The target is cystatin-B from Percomorphaceae: MAPKMLPVSFTDPRKPDEEIRNICVQMKPEAEKKTGKDYKVFHALEYRSQVVEGVNYLIKVDIGEKDHCLHLLVYQDLSGKNTLTGVKEAKMDDPLEPFNVNTA

The starting binder is a nanobody (VHH): EVQLVESGGGLVQPGGSLRLSCAASGGTSKYSYSGWFRQAPGKEREFVAAIITDDGSTAYADSVKGRFTISADNSKNTAYLQMNSLKPEDTAVYYCAKKARNAGADWGQGTLVTVSS

Predicted starting complex, target first:
Amino acid sequence: MAPKMLPVSFTDPRKPDEEIRNICVQMKPEAEKKTGKDYKVFHALEYRSQVVEGVNYLIKVDIGEKDHCLHLLVYQDLSGKNTLTGVKEAKMDDPLEPFNVNTA
Amino acid sequence: EVQLVESGGGLVQPGGSLRLSCAASGGTSKYSYSGWFRQAPGKEREFVAAIITDDGSTAYADSVKGRFTISADNSKNTAYLQMNSLKPEDTAVYYCAKKARNAGADWGQGTLVTVSS
């Protein structure tokens, strides 16, 4: 559960490192559940981060499609546990921007 | 093994100030996150403030915004919490947490802050 915090801007986009790639791999099954699709390609392309009580990550993911990708919101708590808090299907050219996950 | 040592706690009158420090020693952990949490007797530990040392991003709990400032000195592997305009409800044991990405946080032993007339 994401903490109720004042908004702090996400960082500018950065290239993934091994740690971000590992988060991406870990989130794949839950992302597949949320989108209802199986992905043969699932690689981080870039990410942004935001400090809250833990850290929110916003990750752009290559799914093997030329014009389309996913944007993931992932919350990492203080135990190091990652939770997929949102998934958005996006165009490859879409900017990596935070999106609302609790519209209901 | 890394050890986190908080310091700077004590007794202070309402309206006063304290500066807490959290130094990491004895390890080679690549901390990117430093945070302060507090726990009053009989209550759950609550978030106070956090900083990402890579970019200086900060976050604050609503109850301390405008009064507390978190900062870091990366050359000393130390995080600070400047606490101004202290109130009796700020009385708690303050804990430092530091974590590397994708890892669990290390926690300090806590430092007591008492705000009382």

Residues are numbered sequentially along each chain, not by an antibody scheme. All structures and outcomes described here are computed predictions, not experimental results.

The site comprises target V51 to Y57, the stretch from Q76 to N82, a helix bearing E19, I20 and I23, and loop residues including T11 and R14. Binder Y33 (CDR1), I52 and A59 (CDR2), and framework F37 and F47 gather around target V51 to E53, while binder D55 pairs with target R14. In CDR3, R101 and N102 meet the helix, and K99 and N102 hydrogen-bond to target Q76. Target L78 lies among binder Y33, F37, K99, A105 and W107.

## Step 1: K99M and A105F

The variant with K99M and A105F, both in CDR3, is predicted to be strongly detrimental to binding, and the starting sequence remains the working design. Binder K99 hydrogen-bonds to target Q76, and A105 lies backbone to backbone with target L78. The variant has no reliable pose. Loss of the lysine amine or crowding by the new ring could be responsible.

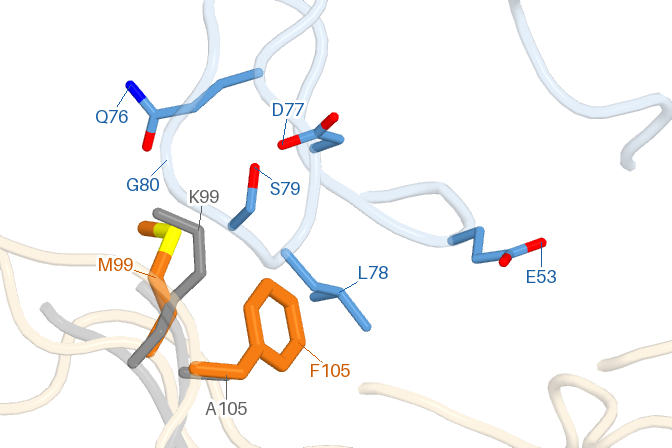
K99M and A105F overlaid on the earlier pose, with old side chains gray, new ones orange, and target residues, including Q76 and L78, blue. Each close-up shows one of several predicted models, with close polar atoms joined by dashes; a bond that most other predictions lack is treated as absent in the text.

## Step 2: G104A

With G104A, the binder is predicted to grip the target better, and the substitution is kept. The CDR3 glycine only grazes target L78, S79 and G80, whereas alanine rests against S79. The methyl group probably adds useful packing and may also restrain the loop.

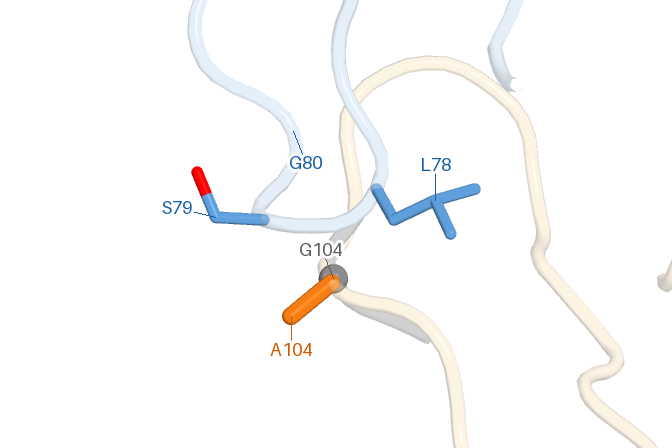
G104A beside target L78, S79 and G80.

## Step 3: N102Y and A105Y

The sequence containing N102Y and A105Y is expected to bind far more loosely and is set aside. Binder N102 hydrogen-bonds to target Q76 and the E19 backbone, while A105 adjoins target L78. No dependable complex emerges. Tyrosine may be too large at either CDR3 position, but the effects cannot be separated.

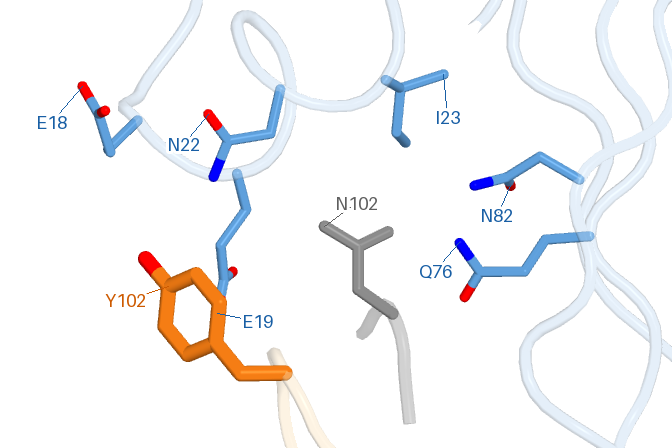
N102Y overlaid on the earlier pose, near target E19, I23 and Q76.

## Step 4: Y33W

The predicted outcome of Y33W is a large loss of binding, so tyrosine stays. This CDR1 residue contacts target V51, E53, G54 and L78 and hydrogen-bonds to the E53 backbone. The variant cannot be placed with confidence, suggesting that the larger indole, which lacks the hydroxyl, does not reproduce this fit.

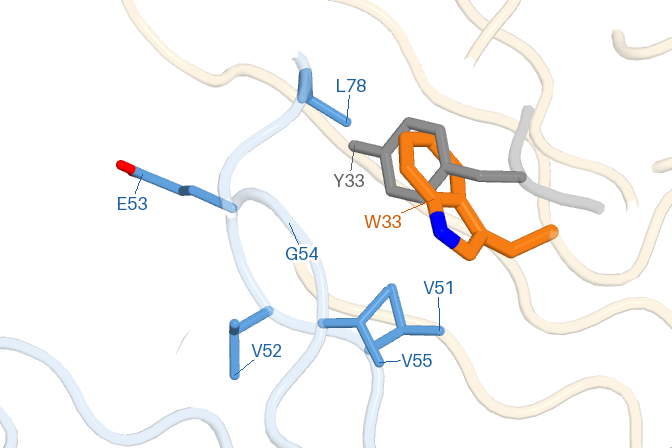
Y33W with target V51 to V55 and L78.

## Step 5: A104L

Of the working design and the A104L variant, the better predicted binder is by far the working design. Binder A104 sits against target S79, and with leucine the binding mode becomes uncertain. Since alanine improves on glycine, the position seems to have room for a methyl group but not a long, branched chain.

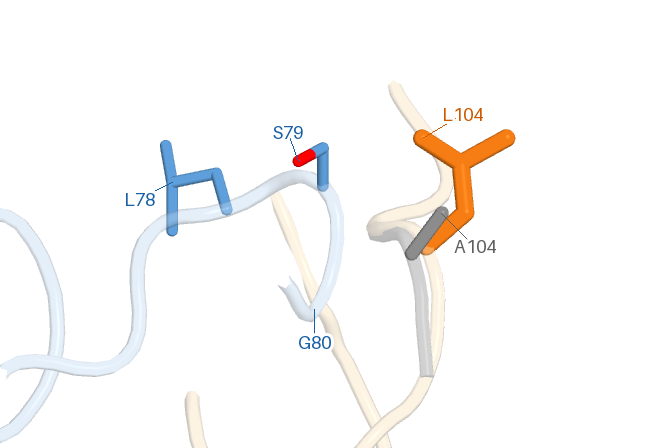
A104L beside target L78, S79 and G80.

## Step 6: Y33I and A50L

For Y33I with A50L, the computed verdict is strongly detrimental, and neither is retained. Isoleucine lacks the ring and hydroxyl that binder Y33 presents to target E53, and leucine enlarges a CDR2 residue at the fringe of target V51 and V52. Without a trustworthy pose, lost contacts and added bulk are both plausible causes.

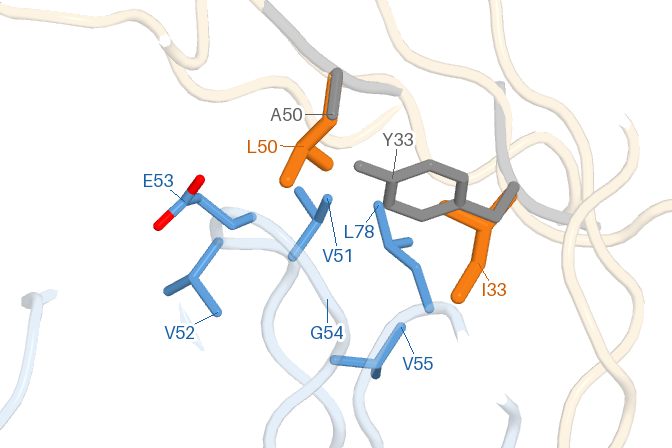
Y33I and A50L overlaid on the earlier pose, with target V51 to V55 and L78.

## Step 7: T58N

With T58N, the modelled grip on the target is about the same, and the working design keeps threonine. This CDR2 residue only brushes target V51, and asparagine is similarly marginal to target V8 and V51. Exchanging small polar groups at the rim appears to matter little.

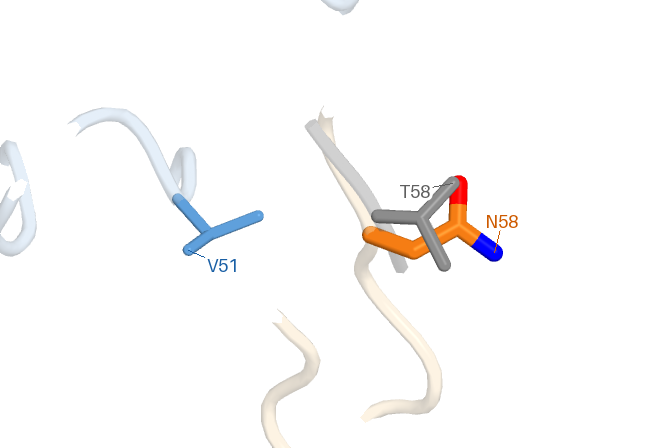
T58N near target V51.

## Step 8: N102T and A105E

The sequence containing N102T and A105E is predicted to bind much more loosely and is dropped. Its placement on the target is unresolved. Threonine may not reach between target E19 and Q76 as binder N102 does, while glutamate would bring bulk and charge next to the hydrophobic target L78.

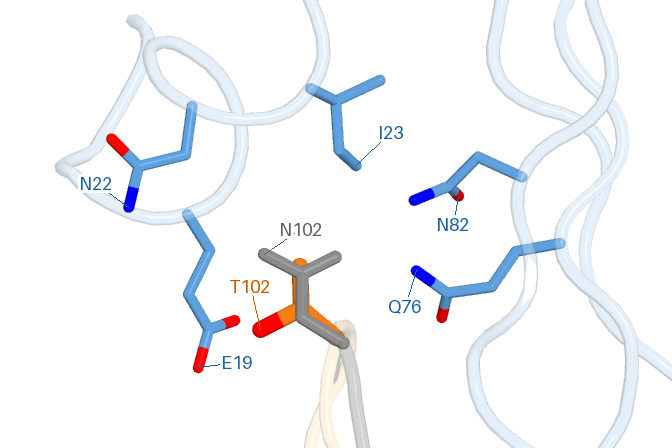
N102T among target E19, I23, Q76 and N82.

## Step 9: N102H and A105V

The computed outcome of N102H with A105V is a large loss of binding, leaving the working design unchanged. No convincing pose is found. Histidine can hydrogen-bond, but perhaps not in the geometry that target E19 and Q76 require. Branched valine could also disturb the backbone pairing with target L78.

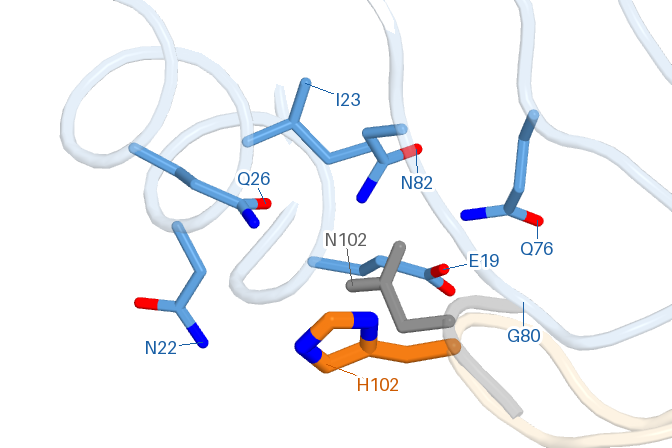
N102H among target E19, N22, I23 and Q76.

## Step 10: A105L

Between the working design and the A105L variant, the prediction strongly favors the working design. Leucine gives no reliable complex, although its chemistry suits target L78. This isolates position 105: its backbone hydrogen bond to L78 probably needs a close approach that larger side chains obstruct. That reading fits the phenylalanine, tyrosine, glutamate and valine variants, and leaves the cost of their partner substitutions unknown.

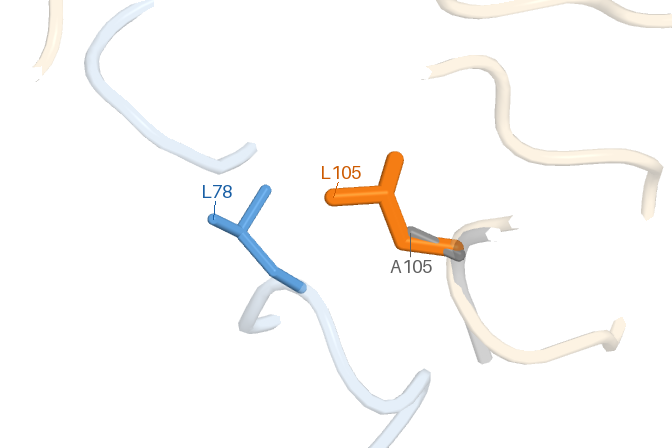
A105L beside target L78.

## Step 11: A50W

The A50W variant receives a strongly detrimental prediction and is discarded. Binder A50 scarcely contacts target V51 and V52, yet tryptophan leaves the binder without a settled pose. Light contact need not mean free space: a large group here, possibly including the earlier leucine, may crowd the target or neighboring binder residues.

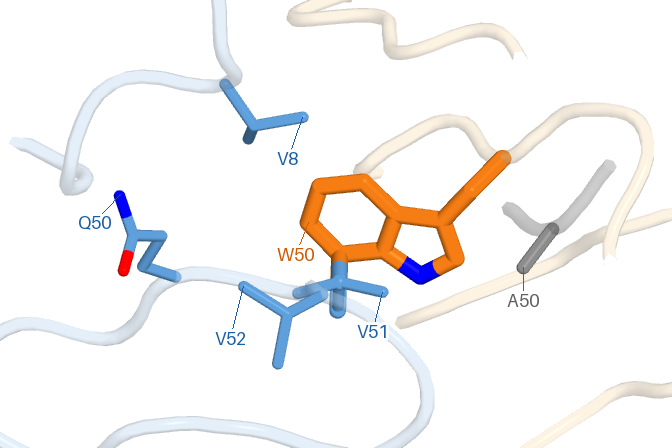
A50W near target V8, Q50, V51 and V52.

## Step 12: T58A and K99L

With T58A and K99L, the binder is expected to grip the target worse, and both are left behind. Binder position 58 stays peripheral, now skimming target V8. Binder L99 loses the lysine's hydrogen bond to target Q76 and only grazes Q76 and L78. Elsewhere, binder Y33 leaves target E53 and hydrogen-bonds to the V52 backbone instead, and binder N102 loses its bond to the target E19 backbone. K99L is the likelier cause, although it is not tested alone.

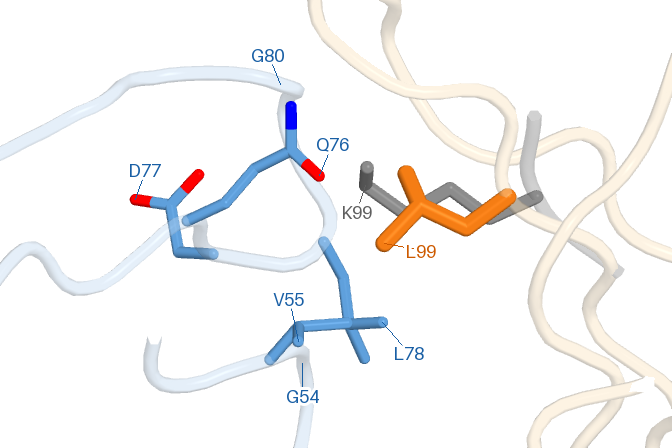
K99L with target V55, Q76, D77 and L78.

## Step 13: I52M

The sequence containing I52M is predicted to bind more tightly and becomes the working design. Isoleucine at this CDR2 position contacts target V51, whereas methionine reaches V55 as well. Binder D54 also gains a salt bridge to target R14. The longer, flexible chain plausibly follows the valine surface better and lets the loop settle near the arginine.

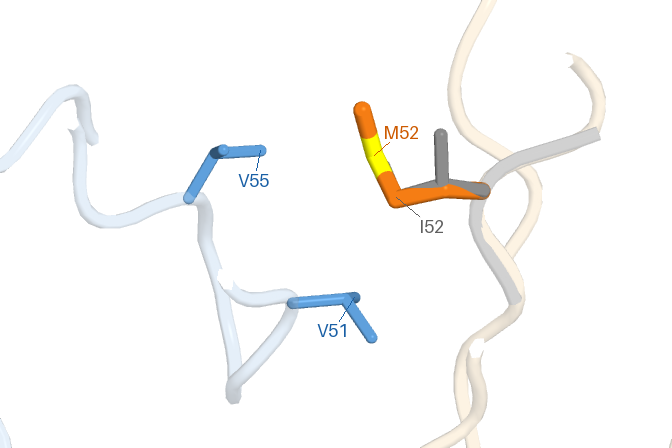
I52M against target V51 and V55.

## Step 14: S57T and R101I

The modelled outcome of S57T with R101I is a gain in binding, and both are carried forward. In CDR2, S57 skims target V51, and T57 is only lightly in touch with target T11 and V51. In CDR3, replacing R101 gives up salt bridges to target D17 and E19 and a hydrogen bond to Y57. Isoleucine keeps the packing against target E19, I20 and Y57 and adds I23, while binder N102 gains hydrogen bonds to target E19 and N82. A compact hydrophobic group may suit this helix face better than a charge, though a contribution from S57T cannot be excluded.

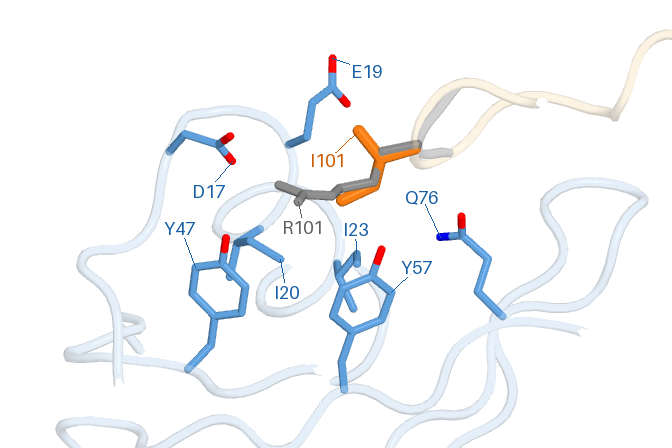
R101I among target D17, E19, I20, I23 and Y57.

## Step 15: M52F

Of the working design and the M52F variant, the former is much the better predicted binder, so methionine stays. Binder M52 lies across target V51 and V55, while phenylalanine yields no credible pose. Hydrophobicity alone seems insufficient, and a rigid ring may not fit where the aliphatic chains do.

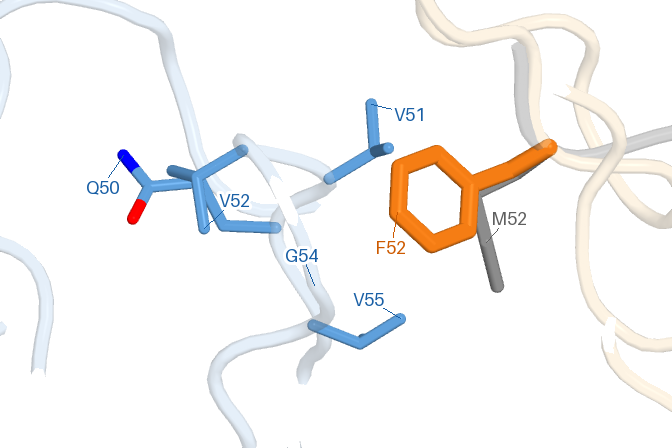
M52F overlaid on the earlier pose, near target V51, G54 and V55.

## Step 16: Y33H and D55N

For Y33H with D55N, the predicted verdict is strongly detrimental, and the working design stands. The variant's position on the target is uncertain. Histidine may fall short of the target E53 backbone reached by binder Y33, and neutral asparagine cannot keep the salt bridge from binder D55 to target R14. Either could explain the loss.

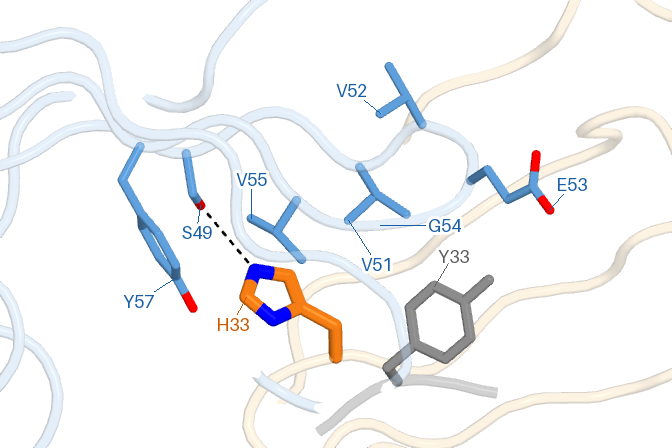
Y33H with target V51, E53, G54 and V55.

## The resulting design

The best design carries I52M, S57T, R101I and G104A and is predicted, with a confident interface, to bind far better than the start.

Its sequence is: EVQLVESGGGLVQPGGSLRLSCAASGGTSKYSYSGWFRQAPGKEREFVAAIMTDDGTTAYADSVKGRFTISADNSKNTAYLQMNSLKPEDTAVYYCAKKAINAAADWGQGTLVTVSS

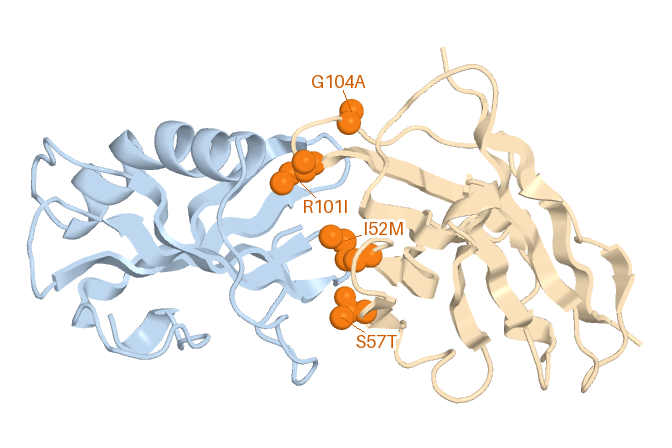
The whole complex, with the target pale blue, the binder pale orange, and side chains changed from the start as orange spheres.

## What the target favors

The predictions favor hydrophobic cover over target V51, V52, V55 and L78, supplied by binder Y33, F37, F47, M52, A59 and W107. Tyrosine at 33 also bonds to the target E53 backbone, and flexible methionine is preferred at 52. Against the target helix, isoleucine at binder 101 is favored, at least together with T57.

Polar contacts accompany this packing. Binder K99 and N102 hydrogen-bond to target Q76, N102 also reaches target E19 and N82, and acidic binder D54 and D55 pair with target R14. These residues appear worth keeping, although none is substituted on its own.

The main thing to avoid is extra bulk at close approaches. The predictions favor alanine at binder 50, 104 and 105, and disfavor tryptophan at 33 or 50, phenylalanine at 52, and leucine at 104 or 105.